# A nanobody against a bacterial Rieske domain

The target is a bacterial protein containing a Rieske domain, a fold known for holding an iron-sulfur cluster. The site in question joins a proline-rich loop to a short, partly helical stretch with a tryptophan and several charged side chains. Every structure and binding outcome here is predicted from modelled complexes, and none is measured.

Target sequence: MFPNVLFEPPQTFKIGYPDEFSPNSVDIRFKKEFNAWIVRDDESIFALSTVCTHLGCTPNWLATDSKFKCPCHGSGFRMTGVNFEGPAPRPLERFKIAIAEDGQILVDKTKSYKWEKGEWENKDSFLTV

Starting nanobody sequence: DVQLVESGGGLVQPGGSLRLSCAASGDIFGILFMGWYRQAPGKQRELVATINIKGRTLYADSVKGRFTISRDNAKNTVYLQMNSLRPEDTAVYYCNAEQAVDDDSDYIYWGQGTLVTVSS

The two are predicted to dock like this:
Amino acid sequence: MFPNVLFEPPQTFKIGYPDEFSPNSVDIRFKKEFNAWIVRDDESIFALSTVCTHLGCTPNWLATDSKFKCPCHGSGFRMTGVNFEGPAPRPLERFKIAIAEDGQILVDKTKSYKWEKGEWENKDSFLTV
Amino acid sequence: DVQLVESGGGLVQPGGSLRLSCAASGDIFGILFMGWYRQAPGKQRELVATINIKGRTLYADSVKGRFTISRDNAKNTVYLQMNSLRPEDTAVYYCNAEQAVDDDSDYIYWGQGTLVTVSS
């Protein structure tokens, strides 16, 4: 309705094809522009929000330690997004993820999925590979 | 407002057991999940166990197989059964809970903590 004079990053974006993502890896290419990490485990790909569940700071992926570590108050999250240390009270949120018509993976940040509400079981919160 | 009251802490020998309880009271409509965290002196708070609204559980690796989280929704109470206790389990144990207010707002509540000491 009103004109938007502030920059807003796109809420949906394509990240490439599923075979571009190595098993058991975290892809950080989309952190700066889209506030998302792309994680692939053995059987799935999912998109994690980079917003710490404590007070909204941005954790860093520490590949050597296989963890996300928030610099603000020391919250730690596993590659899965599950919090394990520090003040964060719950896991990171996931974004909607799907295959677009051209075969690329599409991430939609307008939909988020909270583990604590049982929403990680929703098929839209992950891609089976 | 929601109040969380933990109980069941105390002094126990290594190898012993304790059962912690956390009861939610007050305006308790919409409580989604409850969990247990712990903090030892000079350490960061760490997740111990949490249970989501559908009953799925997560455990810290250090307590898996020894601790069991459960929830009684009728009483809005979460329990932590702690078996095979070790001195490194010594900490203040905190309960937390999330209350959904609407699709965009959640409130997180923490209890005051209950001390567990495992010492011979």

Residues are numbered sequentially along each chain, without an antibody numbering scheme. At the start, the nanobody's framework lies along the target loop from F84 to P89, while its CDR loops surround target K114 to E121. All mutations are in the binder. Each mutant is made from the running best and compared with it, beginning with the starting design.

## CDR2 and CDR3 around target W115 and K114

How does R56E/L58T/D106G fare? It ranks far lower. In CDR2, R56 forms a salt bridge with target E121 and L58 rests on target V82 and W115, while CDR3's D106 pairs with target K114. The mutant puts an acid near E121, shrinks a hydrophobic side chain and removes the acid near K114. Any of these could hurt, and the model finds no reliable placement that would tell them apart.

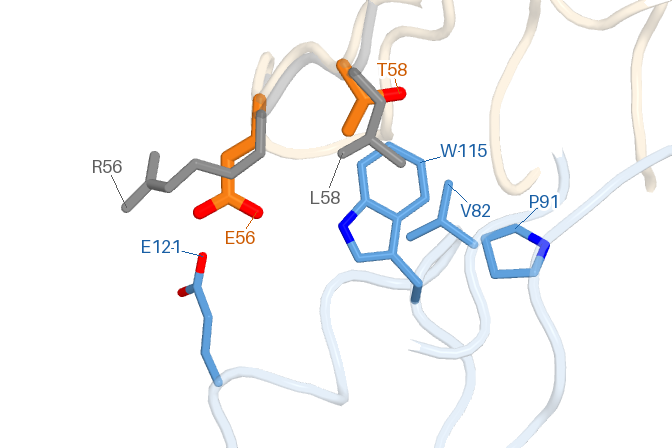
L58T and R56E, overlaid on the earlier pose near target V82, W115 and E121, with old side chains gray, new ones orange and target residues blue. Throughout, dashed lines are the polar contacts of just the one model drawn; a bond that most other predictions lack is treated as absent in the text.

What happens with I51T/A100V/D106S? This mutant ranks far lower, and its binding mode is uncertain. I51 in CDR2 only grazes target W115, and A100 in CDR3 has no consistent partner. Losing the salt bridge from D106 to target K114 is the most visible suspect, since serine is uncharged, though the other mutations may contribute.

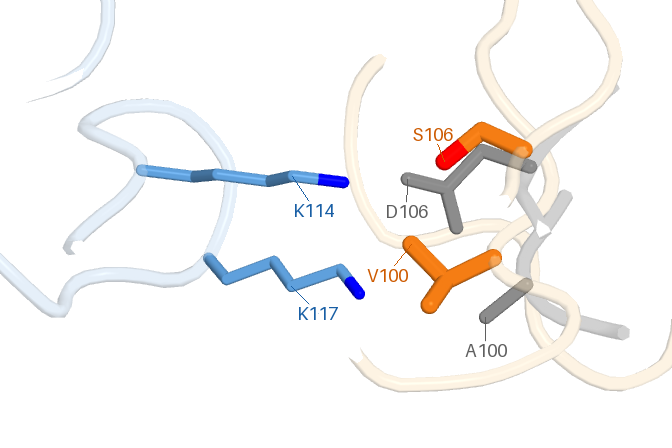
D106S and A100V, overlaid on the earlier pose near target K114 and K117.

Where does N52I/I53R/L58M land? Far below the starting design, without a dependable docked structure. Binder N52 hydrogen-bonds to the backbone of target W115, which an isoleucine side chain cannot do. I53 lies against target K117, where arginine would bring like charges together, and methionine is more flexible than the leucine covering V82 and W115. Each is a possible cost.

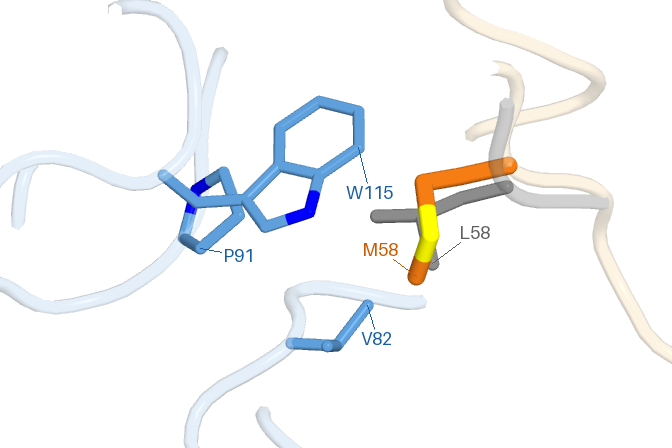
L58M, overlaid on the earlier pose beside target V82, P91 and W115.

What does D106E do alone? It ranks far lower. Glutamate keeps the charge that pairs with target K114 and adds just one methylene group, yet the complex is no longer modelled with confidence. In this setting, the exact reach of the acid seems to matter.

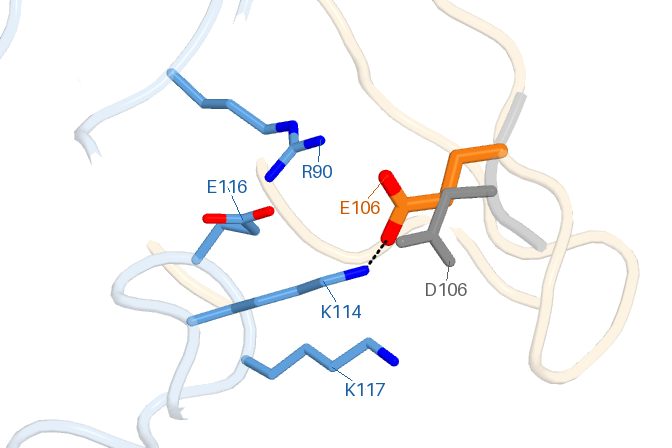
D106E with target R90, K114, E116 and K117.

How about I51V/R56E/L58Y? The ranking falls far, and the placement is unreliable. Valine trims a residue that hardly meets the target, glutamate replaces the partner of target E121 with a like charge, and tyrosine adds bulk over target V82 and W115. Repulsion and crowding are both plausible, but neither is isolated.

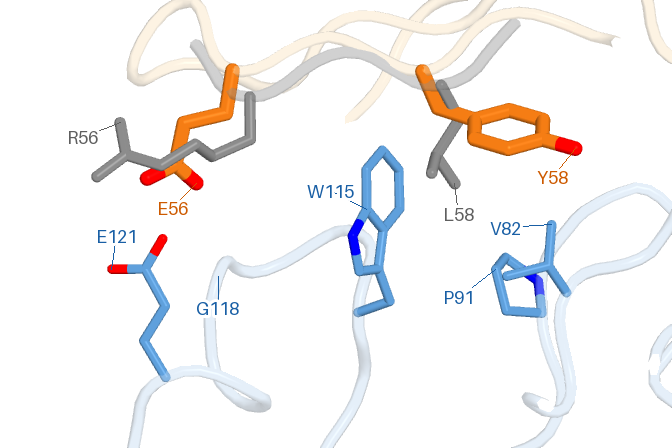
L58Y and R56E, overlaid on the earlier pose near target V82, W115 and E121.

## CDR3 and CDR1 between target P89 and K117

What is the effect of I108D? The mutant ranks far lower, with no trustworthy arrangement of the two chains. I108 in CDR3 sits against the nonpolar ring of target P89. Aspartate is poorly suited to covering that ring and is costly to shield from water, which probably explains the drop.

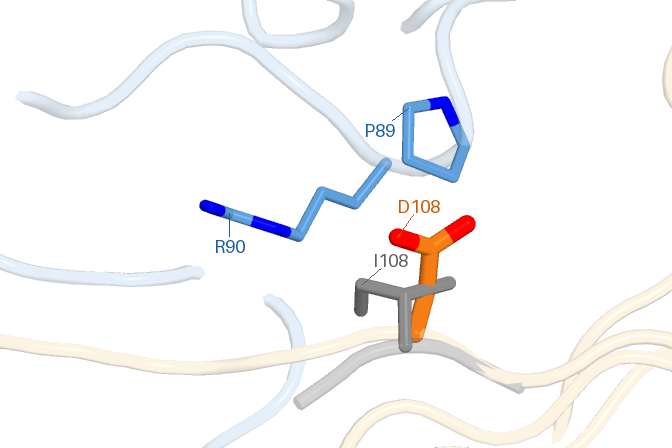
I108D, overlaid on the earlier pose beside target P89 and R90.

What is the effect of A100E? It ranks higher and becomes the running best. Alanine has no lasting contact here, whereas glutamate reaches target K117 and forms a salt bridge. Binder K54 loses its contact with target G118, but the new charge pair appears to outweigh that.

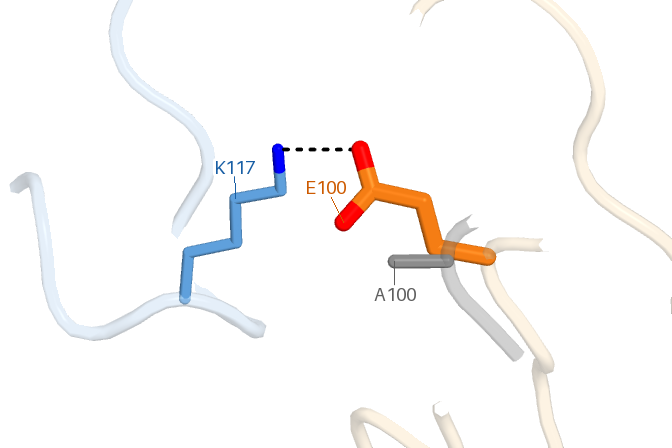
A100E beside target K117.

With E100 in place, how does D106E compare? It ranks far lower here too. The original aspartate still pairs with target K114, while the longer acid leaves the pose unresolved. An extra salt bridge at K117 is not enough to accommodate it.

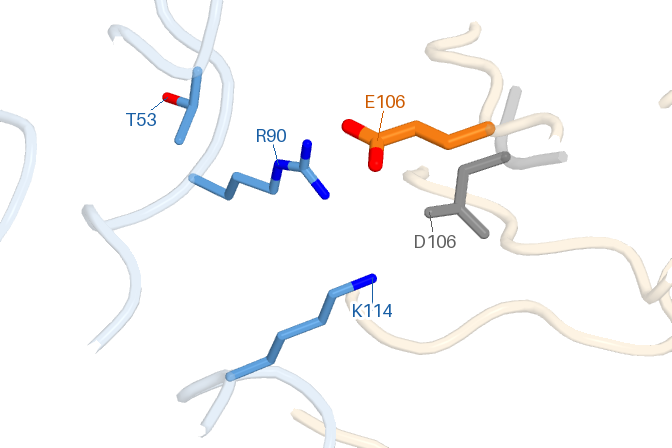
D106E, overlaid on the earlier pose near target T53, R90 and K114.

What comes of F33V/R56F/I108Q? It ranks far below the running best and cannot be docked convincingly. Valine shrinks the CDR1 side chain lying on target R90 and E116. Phenylalanine offers target E121 no charge or hydrogen bond, and glutamine puts a polar group by target P89. With three contacts altered together, the cause stays open.

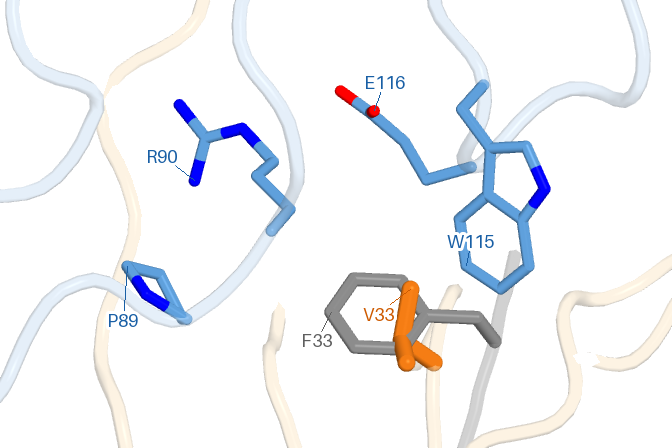
F33V with target P89, R90, W115 and E116.

How does I108D behave alongside E100? Again the mutant ranks far lower, and the model cannot settle on a complex. The same mutation now has the same result in two backgrounds, supporting the inference that target P89 prefers a nonpolar neighbor to an acid.

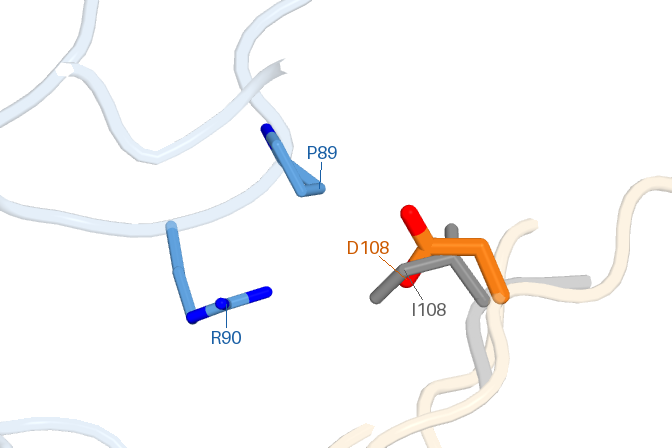
I108D beside target P89 and R90.

## The CDR2 edge near target E121, and the CDR3 acids

Where does R56S rank? Far higher, so it joins A100E in the running best. The salt bridge to target E121 gives way to a hydrogen bond from serine. Elsewhere, binder M34 meets target E116 and N96 bonds to the backbone of target P89, while L32 leaves target K117 and F33 leaves R90 and E116.

These exchanges do not obviously account for so large a gain. One possibility is that a short, neutral side chain satisfies E121 while letting the loops settle more easily than arginine does.

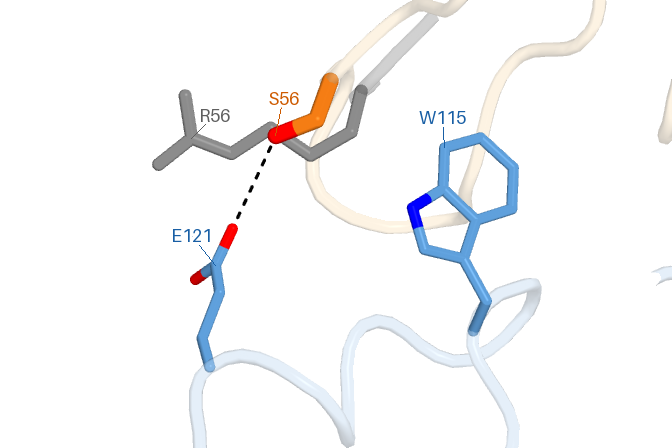
R56S beside target W115 and E121.

What does S105D/D106E/I108D bring? A far lower ranking and an ill-defined complex. S105 in CDR3 has no regular target contact, so an acid there has no known partner. The other two mutations alter the contacts with target K114 and P89, and each has already ranked far lower alone. Adding negative charge near target R90 and K114 evidently does not suffice.

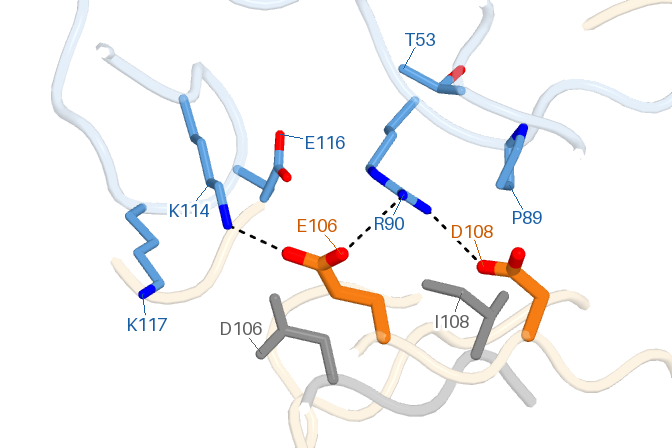
D106E and I108D with nearby target residues, including P89, R90, K114 and E116.

What follows from T57G? It ranks far lower, although this CDR2 position only brushes target W115 both before and after. Binder F33 gains contacts with target P89, R90 and E116, but M34 leaves E116, and framework Q44 loses its hydrogen bonds to target K69 and the G74 backbone. The local contacts do not explain the drop. Glycine may loosen CDR2 and shift how the whole nanobody sits.

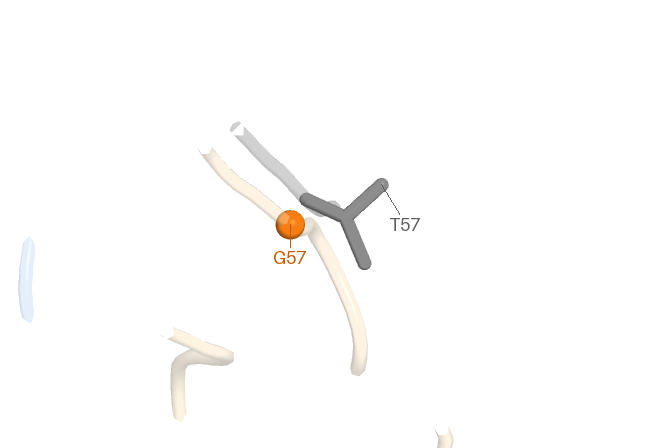
T57G, with no target residue close enough to be drawn.

## Around target E116 and P89

How does F33A/E98I/D106E turn out? It ranks higher, and all three mutations are carried forward. F33 has no stable contact in the design it is compared with, whereas A33 touches target E116. E98 holds a like charge close to E116, and I98 replaces this with nonpolar contact. E106 forms salt bridges with both target R90 and K114, though it also lies against the negative E116.

Binder L32 regains target K117, while M34 leaves E116 and both N96 and W110 lose contacts with P89. Since D106E ranks far lower alone, its surroundings seem decisive. Removing the acid at 98 and the ring at 33 may make room for it, but no single mutation can take the credit.

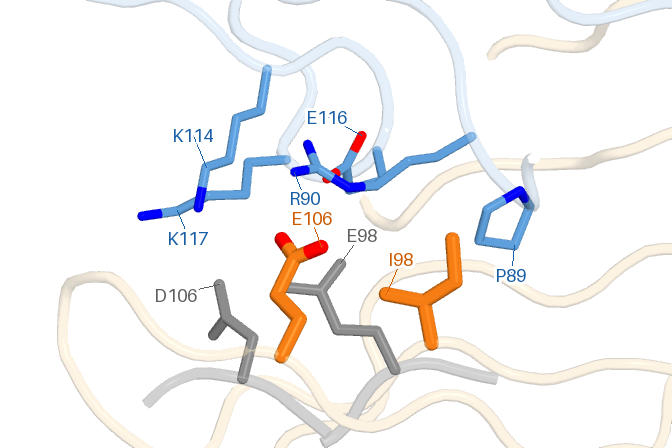
D106E and E98I among target P89, R90, K114, E116 and K117.

What does N96W change? The mutant ranks far lower. Asparagine at the base of CDR3 now only skims target P89, and tryptophan makes fuller contact with it. However, framework Y37 switches its hydrogen bond from the backbone of P89 to that of target A88. The large ring probably disturbs the fit between framework and target loop.

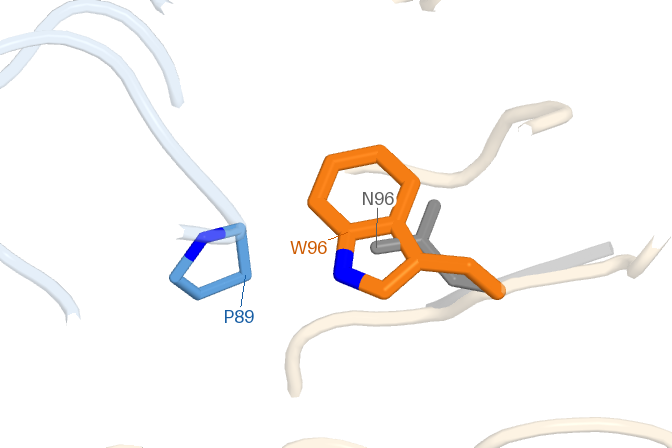
N96W beside target P89.

And N52I/I53R/E106M? It ranks far lower. I52 still touches target W115 and E116 but lacks the hydrogen bond to the W115 backbone. R53 keeps neither the backbone bond to E116 nor the contact with K117. M106 lies against K114 and E116, without the salt bridges to R90 and K114. Binder L32 and A33 also leave E116, and K54 leaves target G118. The lost polar contacts probably matter, though their shares cannot be separated.

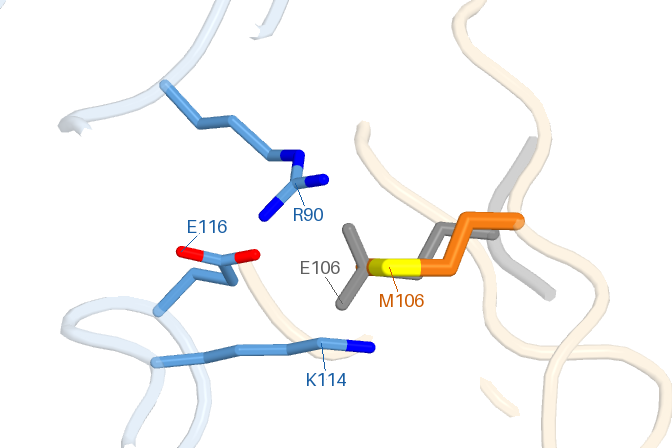
E106M with target R90, K114 and E116.

## The whole interface

The best design overall carries F33A/R56S/E98I/A100E/D106E. It ranks far higher than the start, and its interface is predicted with confidence.

Final nanobody sequence: DVQLVESGGGLVQPGGSLRLSCAASGDIFGILAMGWYRQAPGKQRELVATINIKGSTLYADSVKGRFTISRDNAKNTVYLQMNSLRPEDTAVYYCNAIQEVDDDSEYIYWGQGTLVTVSS

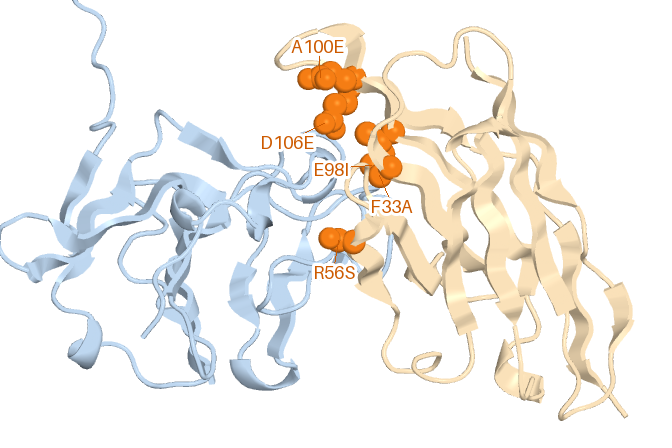
The final complex, with the target pale blue, the binder pale orange and the side chains that differ from the start as orange spheres.

The predictions favor a binder that grips both parts of the site. Along the target loop, framework R45 and L47 make backbone hydrogen bonds with G86 and F84, Y37 bonds to N83 and the P89 backbone, and Q44 reaches K69 and G74. Target P89 suits a nonpolar side chain at binder 108. Around target W115 and E116, the favored design keeps T50, L58 and the hydrogen bonds of N52 and I53, although these positions are not tested singly.

For the charged residues, the models favor glutamate at 100 facing target K117, a small hydrogen-bonding serine at 56 facing E121, and an acid at 106 facing K114. Glutamate at 106 is favored only together with the small A33 and nonpolar I98 beside target E116. The predictions argue against D106E alone, aspartate at 108, tryptophan at 96 and glycine at 57, and, less directly, against an acid at 56 or the N52I/I53R pair.